The target was the CATRA-Associated Small Protein domain-containing protein from Frankia, possibly a single domain of it: MHFGGGMIDEQIREEALDVLHSALDWETTPGIWSRVSRTLQSLQLAVDAEDSGAVKELTRVLEDLRLDSGRGNDAGKDSGTKATGVVRERLTDTIHKLGK

The starting binder was a 113-residue nanobody, numbered sequentially rather than by an antibody scheme: DVQLQASGGGSVQAGGSLRLSCVASQNIYKFSFLGWYRQVPGSQRERVALIYKQFLYYAGSVEGRFTISRDNAKNSIYLQMNNLKPEDSAVYYCRATSDTAYWGQGTQVTVSS

The predicted pose of the binder on its target:
Amino acid sequence: MHFGGGMIDEQIREEALDVLHSALDWETTPGIWSRVSRTLQSLQLAVDAEDSGAVKELTRVLEDLRLDSGRGNDAGKDSGTKATGVVRERLTDTIHKLGK
Amino acid sequence: DVQLQASGGGSVQAGGSLRLSCVASQNIYKFSFLGWYRQVPGSQRERVALIYKQFLYYAGSVEGRFTISRDNAKNSIYLQMNNLKPEDSAVYYCRATSDTAYWGQGTQVTVSS
């Protein structure tokens, strides 16, 4: 079975994959993971639509969420955790969707 | 050619509210991204809030206090800013993106303690 070629710009795709692979190792709070999960949902829609501009913008949103992870009061009591459950599944699904 | 006109800025005391408006010269349905950014002199423009299809994004520093919305009949995008803090002081820009990005003129927001 073959998927048709994507119309996503190669450099934008590579940058998105770099951030997504990095996100597998992020350790952050449940609040941040919830925001990451919502952003991944939007990113999957942008990938399905072959919208390079949206993929680029949503990748930058993910990077901003990484930067925010050190500021919340939630981070002050607990060390963060890696993504688990649905969030980790969305990360891996999004990586596979872009990798193909 | 698409033009965006931002307005609604002003001076307000901490804890106050402001509503920014951005009117587009074309139907805003044509844009995939609608959003608000802000900039303090000497810093890069910061992403504040975005609409992409049915999904909304807010910067962590404003979540729970700011609300982005749109009114398609008026070709307008809004930013409701509640519980304003001095660190919210900036020039605010609206942005609409399709195959290219269009920026509004800035509107100054100043929050004093």
């Amino acid at each position: 079975m073959h998927f048709g070629g994507g119309m996503i710009d190669e450099q934008i795709r590579e940058e998105a994959l770099d951030v997504l692979h990095s996100a597998l190792d992020w350790e952050t709070t449940p609040g941040i993971w919830s925001r990451v999960s919502r952003t991944l949902q939007s990113l999957q829609l942008a990938v399905d639509a072959e919208d390079s501009g949206a993929v680029k913008e949503l990748t930058r949103v993910l990077e901003d969420l990484r930067l925010d992870s050190g500021r919340g009061n939630d981070a002050g009591k607990d060390s963060g955790t890696k993504a688990t459950g649905v969030v980790r599944e969305r990360l891996t699904d999004t990586i596979h969707k872009l990798g193909k | 050619d698409v033009q965006l006109q931002a307005s609604g800025g002003g001076s307000v005391q901490a804890g106050g509210s402001l509503r920014l408006s951005c009117v587009a010269s074309q139907n805003i349905y044509k844009f995939s991204f609608l959003g608000w950014y802000r900039q303090v002199p000497g810093s890069q423009r910061e992403r504040v809030a975005l609409i992409y299809k049915q999904f909304l994004y807010y910067a962590g520093s404003v979540e729970g206090r700011f609300t982005i919305s749109r009114d398609n009949a008026k070709n307008s995008i809004y930013l409701q800013m509640n519980n304003l803090k001095p660190e919210d002081s900036a020039v605010y820009y609206c942005r609409a993106t399709s195959d290219t990005a269009y920026w509004g003129q800035g509107t100054q927001v100043t929050v004093s303690s």

The site was a mostly helical surface, running from target R35 to D68. Binder F33 and Y52 covered a largely nonpolar patch that included target A46, A54 and L58, with binder F55 and Y57 alongside. Salt bridges joined binder R47, E63 and R95 to target D64, R35 and E57, respectively, and the backbones of binder Y58 and G60 hydrogen-bonded to target R35 and D68. Every structure here, and every verdict on whether binding rose or fell, was computed rather than measured.

The first mutant combined F33->T in CDR1 with F55->P in CDR2. F33 had rested against target A54, E57 and L58, and F55 against target S42. What the pair produced was weaker predicted binding, and the starting design remained the running best. The mutant could not be placed reliably on the target. Both swaps removed aromatic surface, and proline also restricts the backbone, so either could have been responsible.

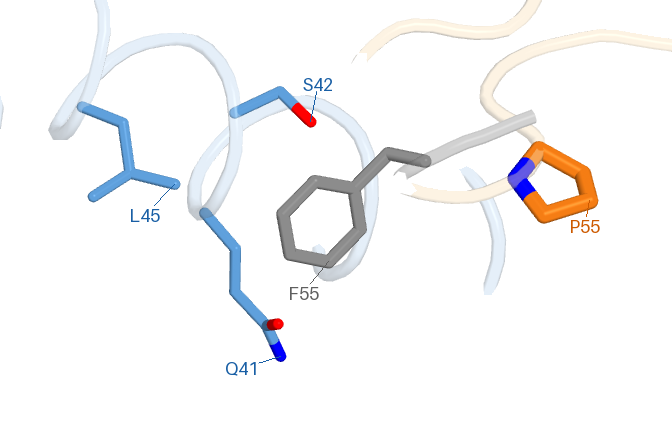
F55->P is shown near target Q41, S42 and L45, with the old side chain gray, the new one orange and target residues blue, as in all the close-ups. In every panel, a dashed line is a polar contact in that particular model; some don't hold up in repeat predictions, and the text doesn't count them.

Next came F55->S with Y57->D, replacing CDR2 rings that had touched target S42 and V61, respectively. My read on this pair was a probable loss in affinity. No dependable binding geometry emerged. Small polar side chains cover little nonpolar surface, and an aspartate beside a valine may shed water without finding a partner, though the two effects were not separated.

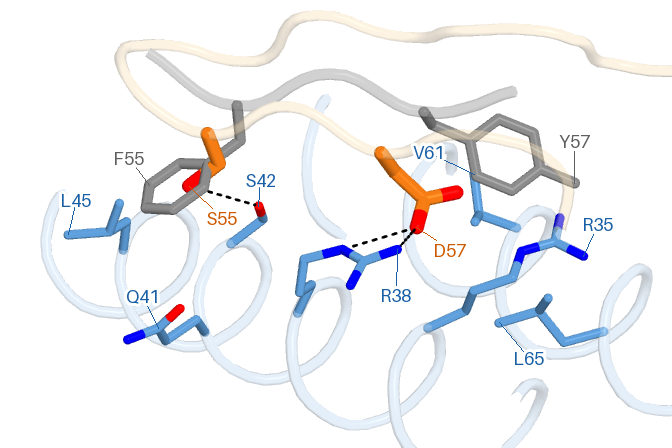
Y57->D and F55->S are shown with target residues including R38, S42 and V61.

F33->P and Y52->F altered the residues sharing target A54 and L58; Y52 in CDR2 had also reached target S42 and A46. Compared with the running best, this mutant was predicted to reduce affinity. Its position on the target was uncertain. Proline may have distorted CDR1, or the tyrosine hydroxyl may have been missed.

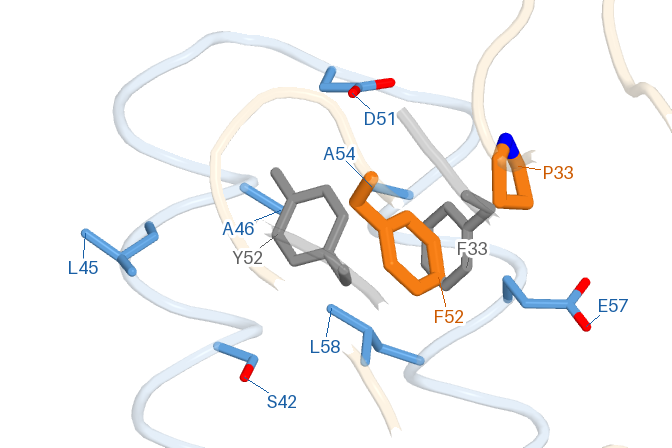
Y52->F and F33->P are shown with target residues including S42, A46, A54 and L58.

S32->A changed a CDR1 serine that only grazed target D51. It was flagged as probably looser than the running best, and its modelled placement was unreliable. Alanine is essentially serine without the hydroxyl, so a polar group next to that aspartate may have mattered more than the faint contact suggested.

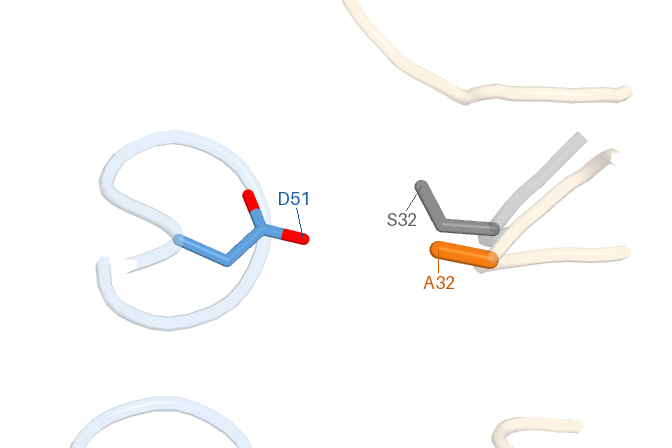
S32->A is shown beside target D51.

Y52->H put a smaller, more polar ring where tyrosine had met target S42, A46, A54 and L58. With this swap alone, binding would probably have been compromised. There was no trustworthy complex to inspect. Histidine offers hydrogen bonds in exchange for nonpolar area, and in these surroundings the exchange apparently did not pay.

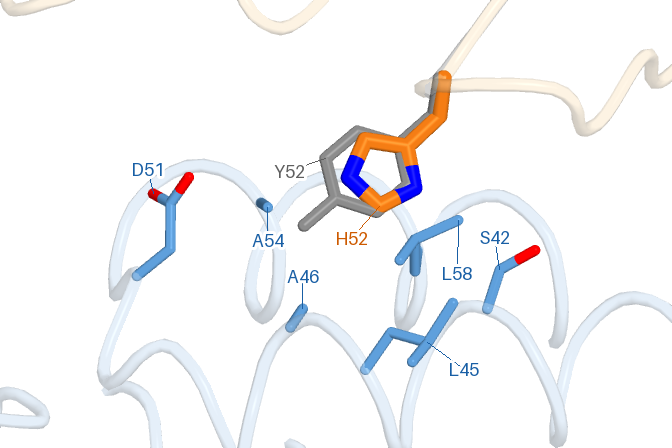
Y52->H, laid onto the earlier design's pose, is shown with target residues including S42, A46, A54 and L58.

S32->I was paired with R95->K in CDR3. The serine had lain at the fringe of target D51, and the arginine had formed a salt bridge with target E57. The computed result was weaker binding, with no settled arrangement of the two proteins. Isoleucine cannot hydrogen-bond through its side chain, while lysine keeps the charge but lacks arginine's flat, multi-donor tip. Either could have contributed.

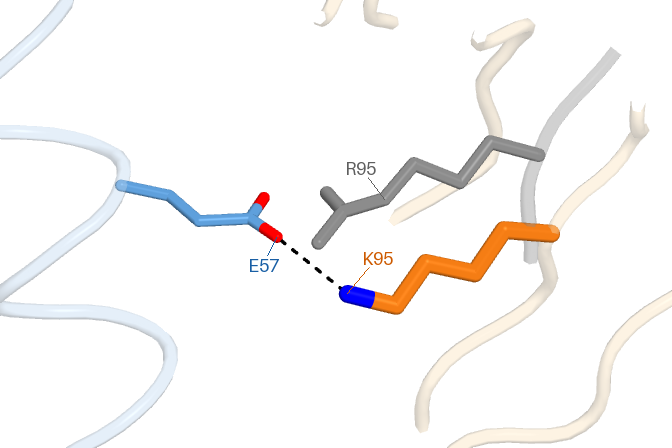
R95->K is shown beside target E57.

F33->R and Y57->F changed the ring over target A54, E57 and L58 and the ring against target V61. I read this mutant as a likely drop in affinity. The modelling left its placement in doubt. Arginine might pair with target E57, but it would also bring charge onto a nonpolar patch, and the missing tyrosine hydroxyl could not be ruled out as a cause.

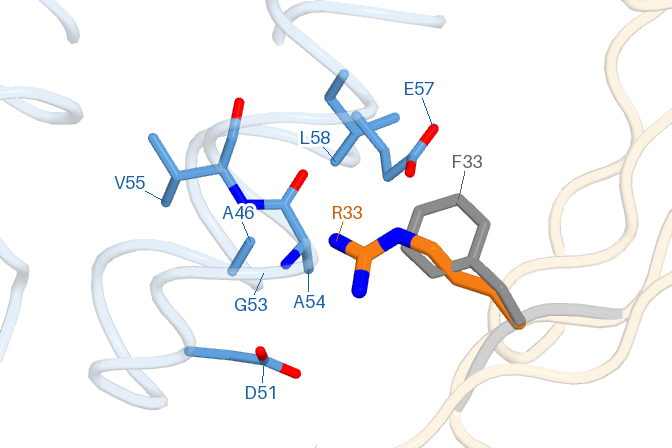
F33->R, laid onto the earlier design's pose, is shown with target residues including A54, E57 and L58.

Y52->H returned, together with Y57->L. The first tyrosine had covered target S42, A46, A54 and L58, and the second target V61. The pair was predicted to enhance affinity and became the running best. Binder H52 hydrogen-bonded to target S42 and touched A46, while binder L57 lay against target R38, whose long stem offers nonpolar surface. Binder K53 gained contact with target L45, and binder Y58 lost its backbone hydrogen bond to target R35. Since histidine alone had fared worse, leucine perhaps let CDR2 settle where histidine could use its polarity. Leucine was never tried alone, so the credit belonged to the pair.

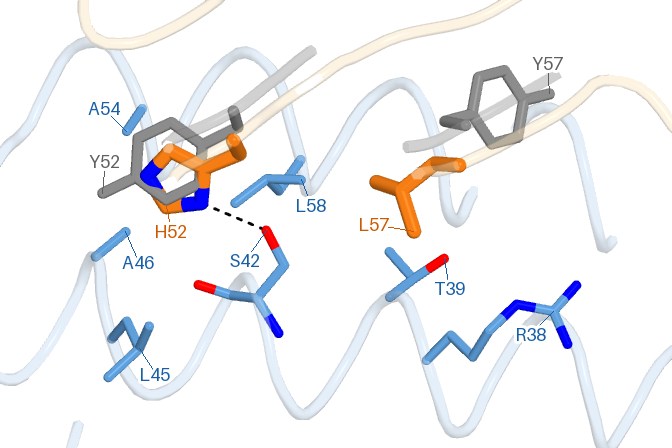
Y52->H and Y57->L are shown with target residues including R38, S42 and A46.

On that new background, L56->Q replaced a CDR2 leucine that just brushed target R38. This one was flagged as probably far looser than the running best, and no convincing complex was obtained. So faint a contact did not explain the loss; the leucine may have supported the loop's shape.

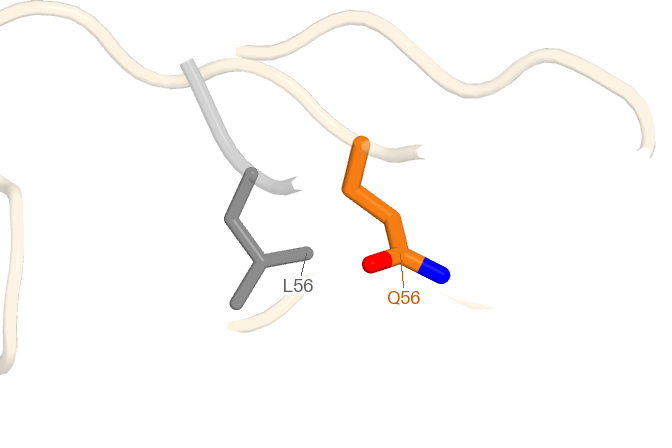
L56->Q is shown, with no target residue close enough to be drawn.

L50->H changed another CDR2 leucine, one in marginal contact with target V61. Had this swap been kept, binding would probably have been severely compromised. The binder could not be positioned with any certainty. A polar ring may have fitted poorly in a sheltered, nonpolar spot, though the contacts alone could not show that.

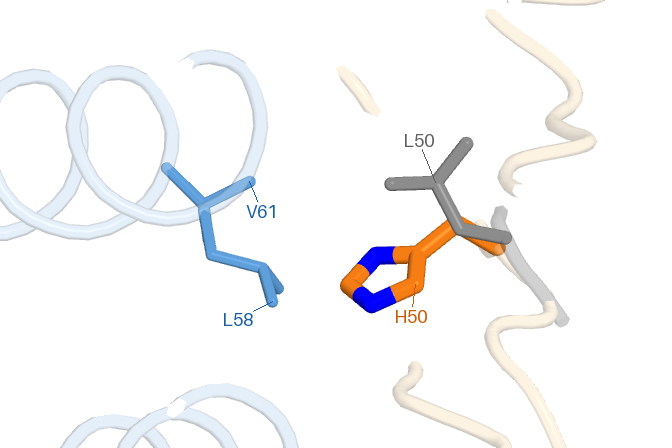
L50->H is shown near target L58 and V61.

Y58->I removed a CDR2 tyrosine that by then scarcely reached target R35. What it produced was much weaker predicted binding, without a credible docked structure. Direct contacts again offered little explanation. The ring may have braced the binder itself in a way that branched isoleucine could not.

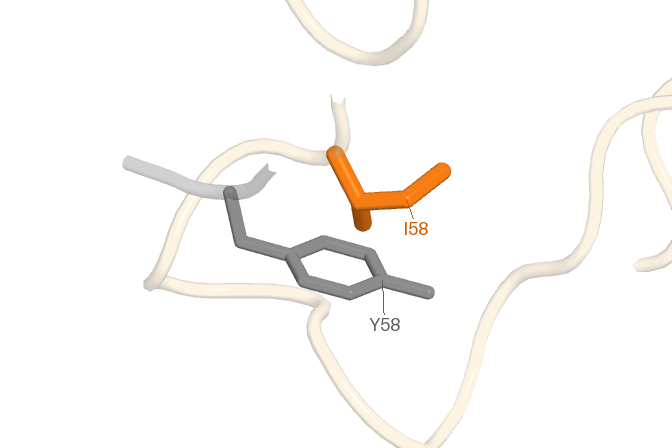
Y58->I is shown, with no target residue near enough to be drawn.

A59->Q lengthened the neighboring CDR2 residue, which also skimmed target R35. My read was a probable loss in affinity. Glutamine made only the same glancing contact, so the extra length gained no new partner, and the cause of the decline was unclear.

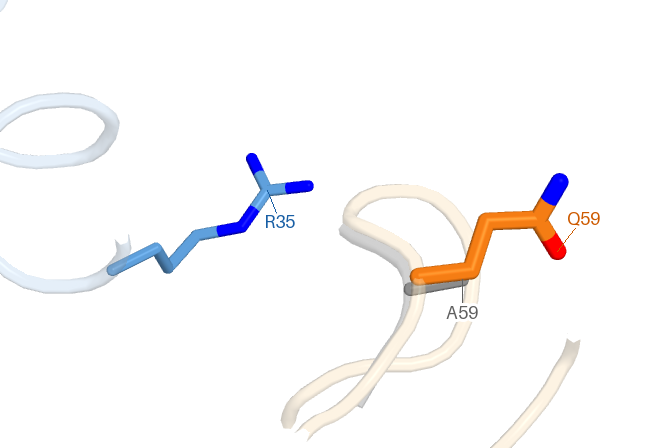
A59->Q is shown beside target R35.

F33->Y added a hydroxyl to the ring lying against target A54, E57 and L58. Compared with the running best, it was predicted to reduce affinity sharply. No reliable placement was found. A plausible reading was that the position had no room for a longer side chain, or no partner for a buried hydroxyl.

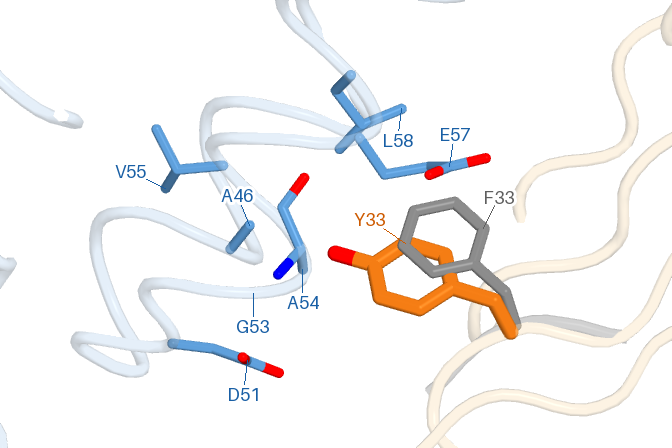
F33->Y, laid onto the earlier design's pose, is shown with target residues including A54, E57 and L58.

H52->N replaced the histidine that hydrogen-bonded to target S42 and touched A46. It was flagged as probably much looser than the running best, and its binding geometry stayed unresolved. Asparagine can also form hydrogen bonds, so polarity alone seemed insufficient; the ring's reach and surface probably mattered too.

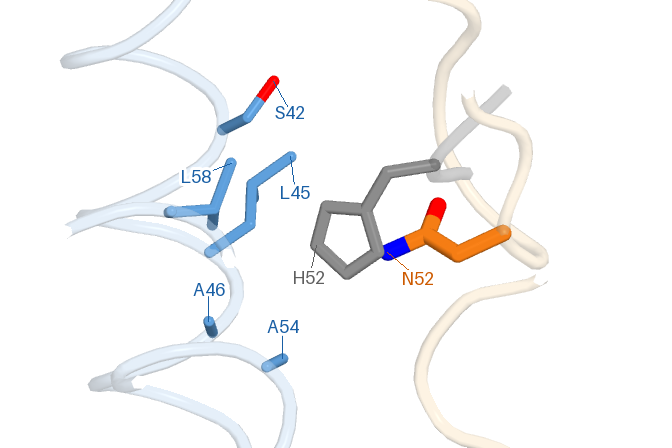
H52->N is shown with target S42, L45, A46, A54 and L58.

T97->L changed a CDR3 threonine that had no consistent contact with the target. With this swap, binding would probably have been improved, and the mutant became the running best. Binder L97 reached target E57. The longer nonpolar side chain likely added buried surface against the glutamate's carbon stem, at a position with no established contact to lose.

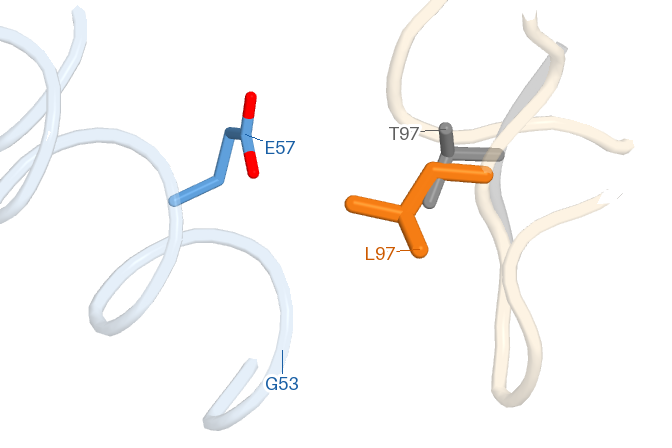
T97->L is shown near target G53 and E57.

F33->I was then made on that design, replacing the ring that touched target A54, E57 and L58. What it produced was far tighter predicted binding, and it took over as the running best. Binder I33 kept target A54 and E57 but gave up L58, while binder H52 gained both target L45 and L58. Binder L97 shifted from target E57 to G53, and binder R47 lost contact with target V61. A compact nonpolar side chain probably let the surfaces nest more closely. That fitted the poor showing of tyrosine and was compatible with those of threonine, proline and arginine, each tested only alongside another swap.

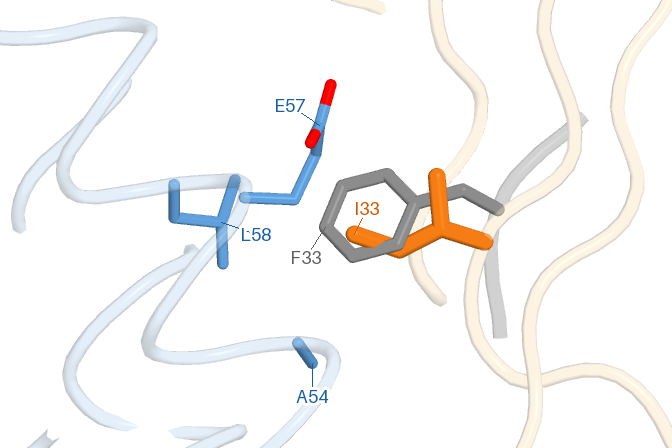
F33->I is shown with target A54, E57 and L58.

H52->F replaced a histidine that now hydrogen-bonded to both the side chain and backbone of target S42 and touched target L45, A46 and L58. I read it as a probable loss in affinity. Phenylalanine touched all those residues and added target A54, but formed no hydrogen bonds. The wider coverage apparently did not repay their loss.

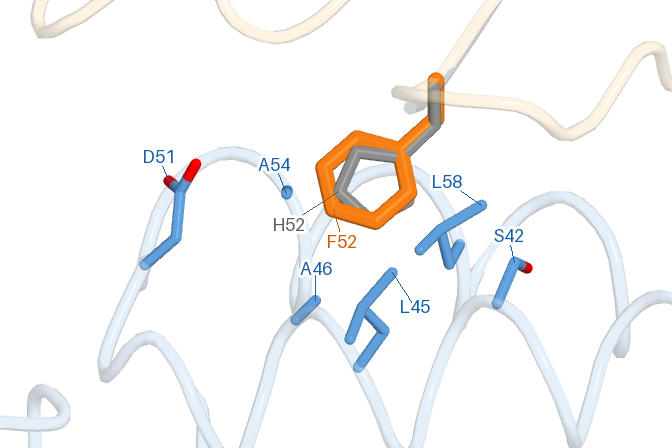
H52->F is shown with target residues including S42, L45, A46, A54 and L58.

H52->Y restored the original residue in place of that same histidine, with its bonds to target S42 and contacts with L45, A46 and L58. Compared with the running best, it was predicted to reduce affinity. Tyrosine covered the same residues as phenylalanine and hydrogen-bonded to the backbone of target A46, while binder R47 regained target V61. The bonds to target S42 were gone, however, and were probably worth more in this setting, even though tyrosine had outdone histidine in the starting design.

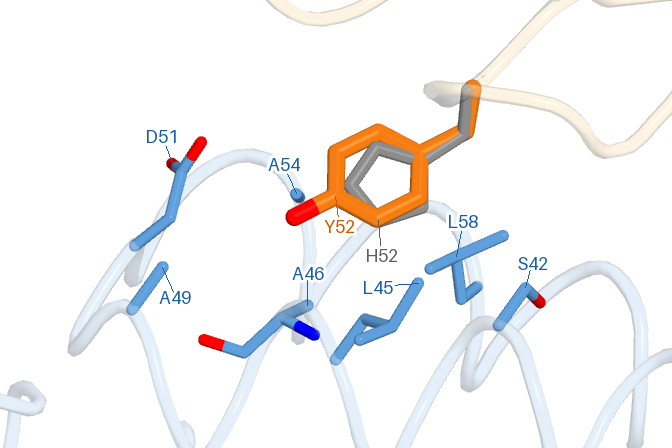
H52->Y is shown with target residues including S42, L45, A46, A54 and L58.

The best design overall carried F33->I, Y52->H, Y57->L and T97->L. It was predicted to bind far better than the start, with a confidently modelled interface: DVQLQASGGGSVQAGGSLRLSCVASQNIYKFSILGWYRQVPGSQRERVALIHKQFLLYAGSVEGRFTISRDNAKNSIYLQMNNLKPEDSAVYYCRALSDTAYWGQGTQVTVSS

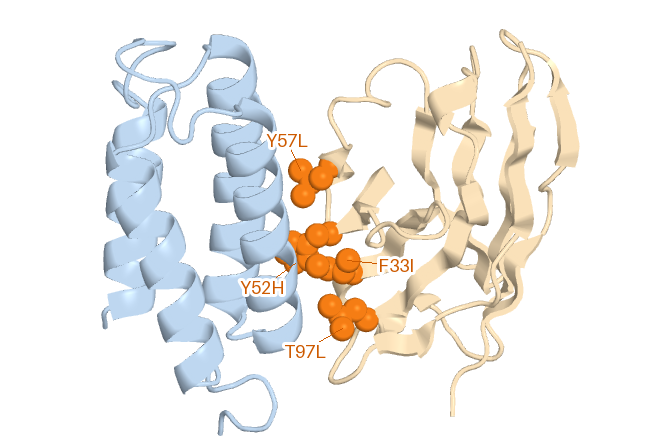
The whole final complex is shown with the target pale blue, the binder pale orange and the side chains that differ from the start as orange spheres.

For this target, the predictions favored a close fit over the nonpolar patch, with well-placed polar groups around it. Binder position 33 did best with compact, nonpolar isoleucine against target A54 and E57. Position 52 did best with histidine, bonding to target S42 while covering L45, A46 and L58, but only in designs that also had leucine at binder 57, against target R38. Leucine at binder 97 added contact near target G53, and binder K53 and F55 helped cover target L45.

Around that core, the favored design had binder S32 hydrogen-bonded to target D51, and binder Y37, R47 and R95 converging on target E57. Binder R47 also bridged to target D64 and contacted R60, while binder E63 and the backbone of Y58 held target R35. Several of these were never varied alone, so their importance rested on the modelled structure, which also left binder R95 close to the like-charged target R60.

The predictions argued against tyrosine at binder 33, against asparagine or larger rings at 52 once leucine 57 was present, and against removing the hydroxyl at 32 or putting glutamine at 59. They also favored keeping binder L50, L56 and Y58, which had hardly touched the target when swapped, yet whose replacement brought large predicted losses.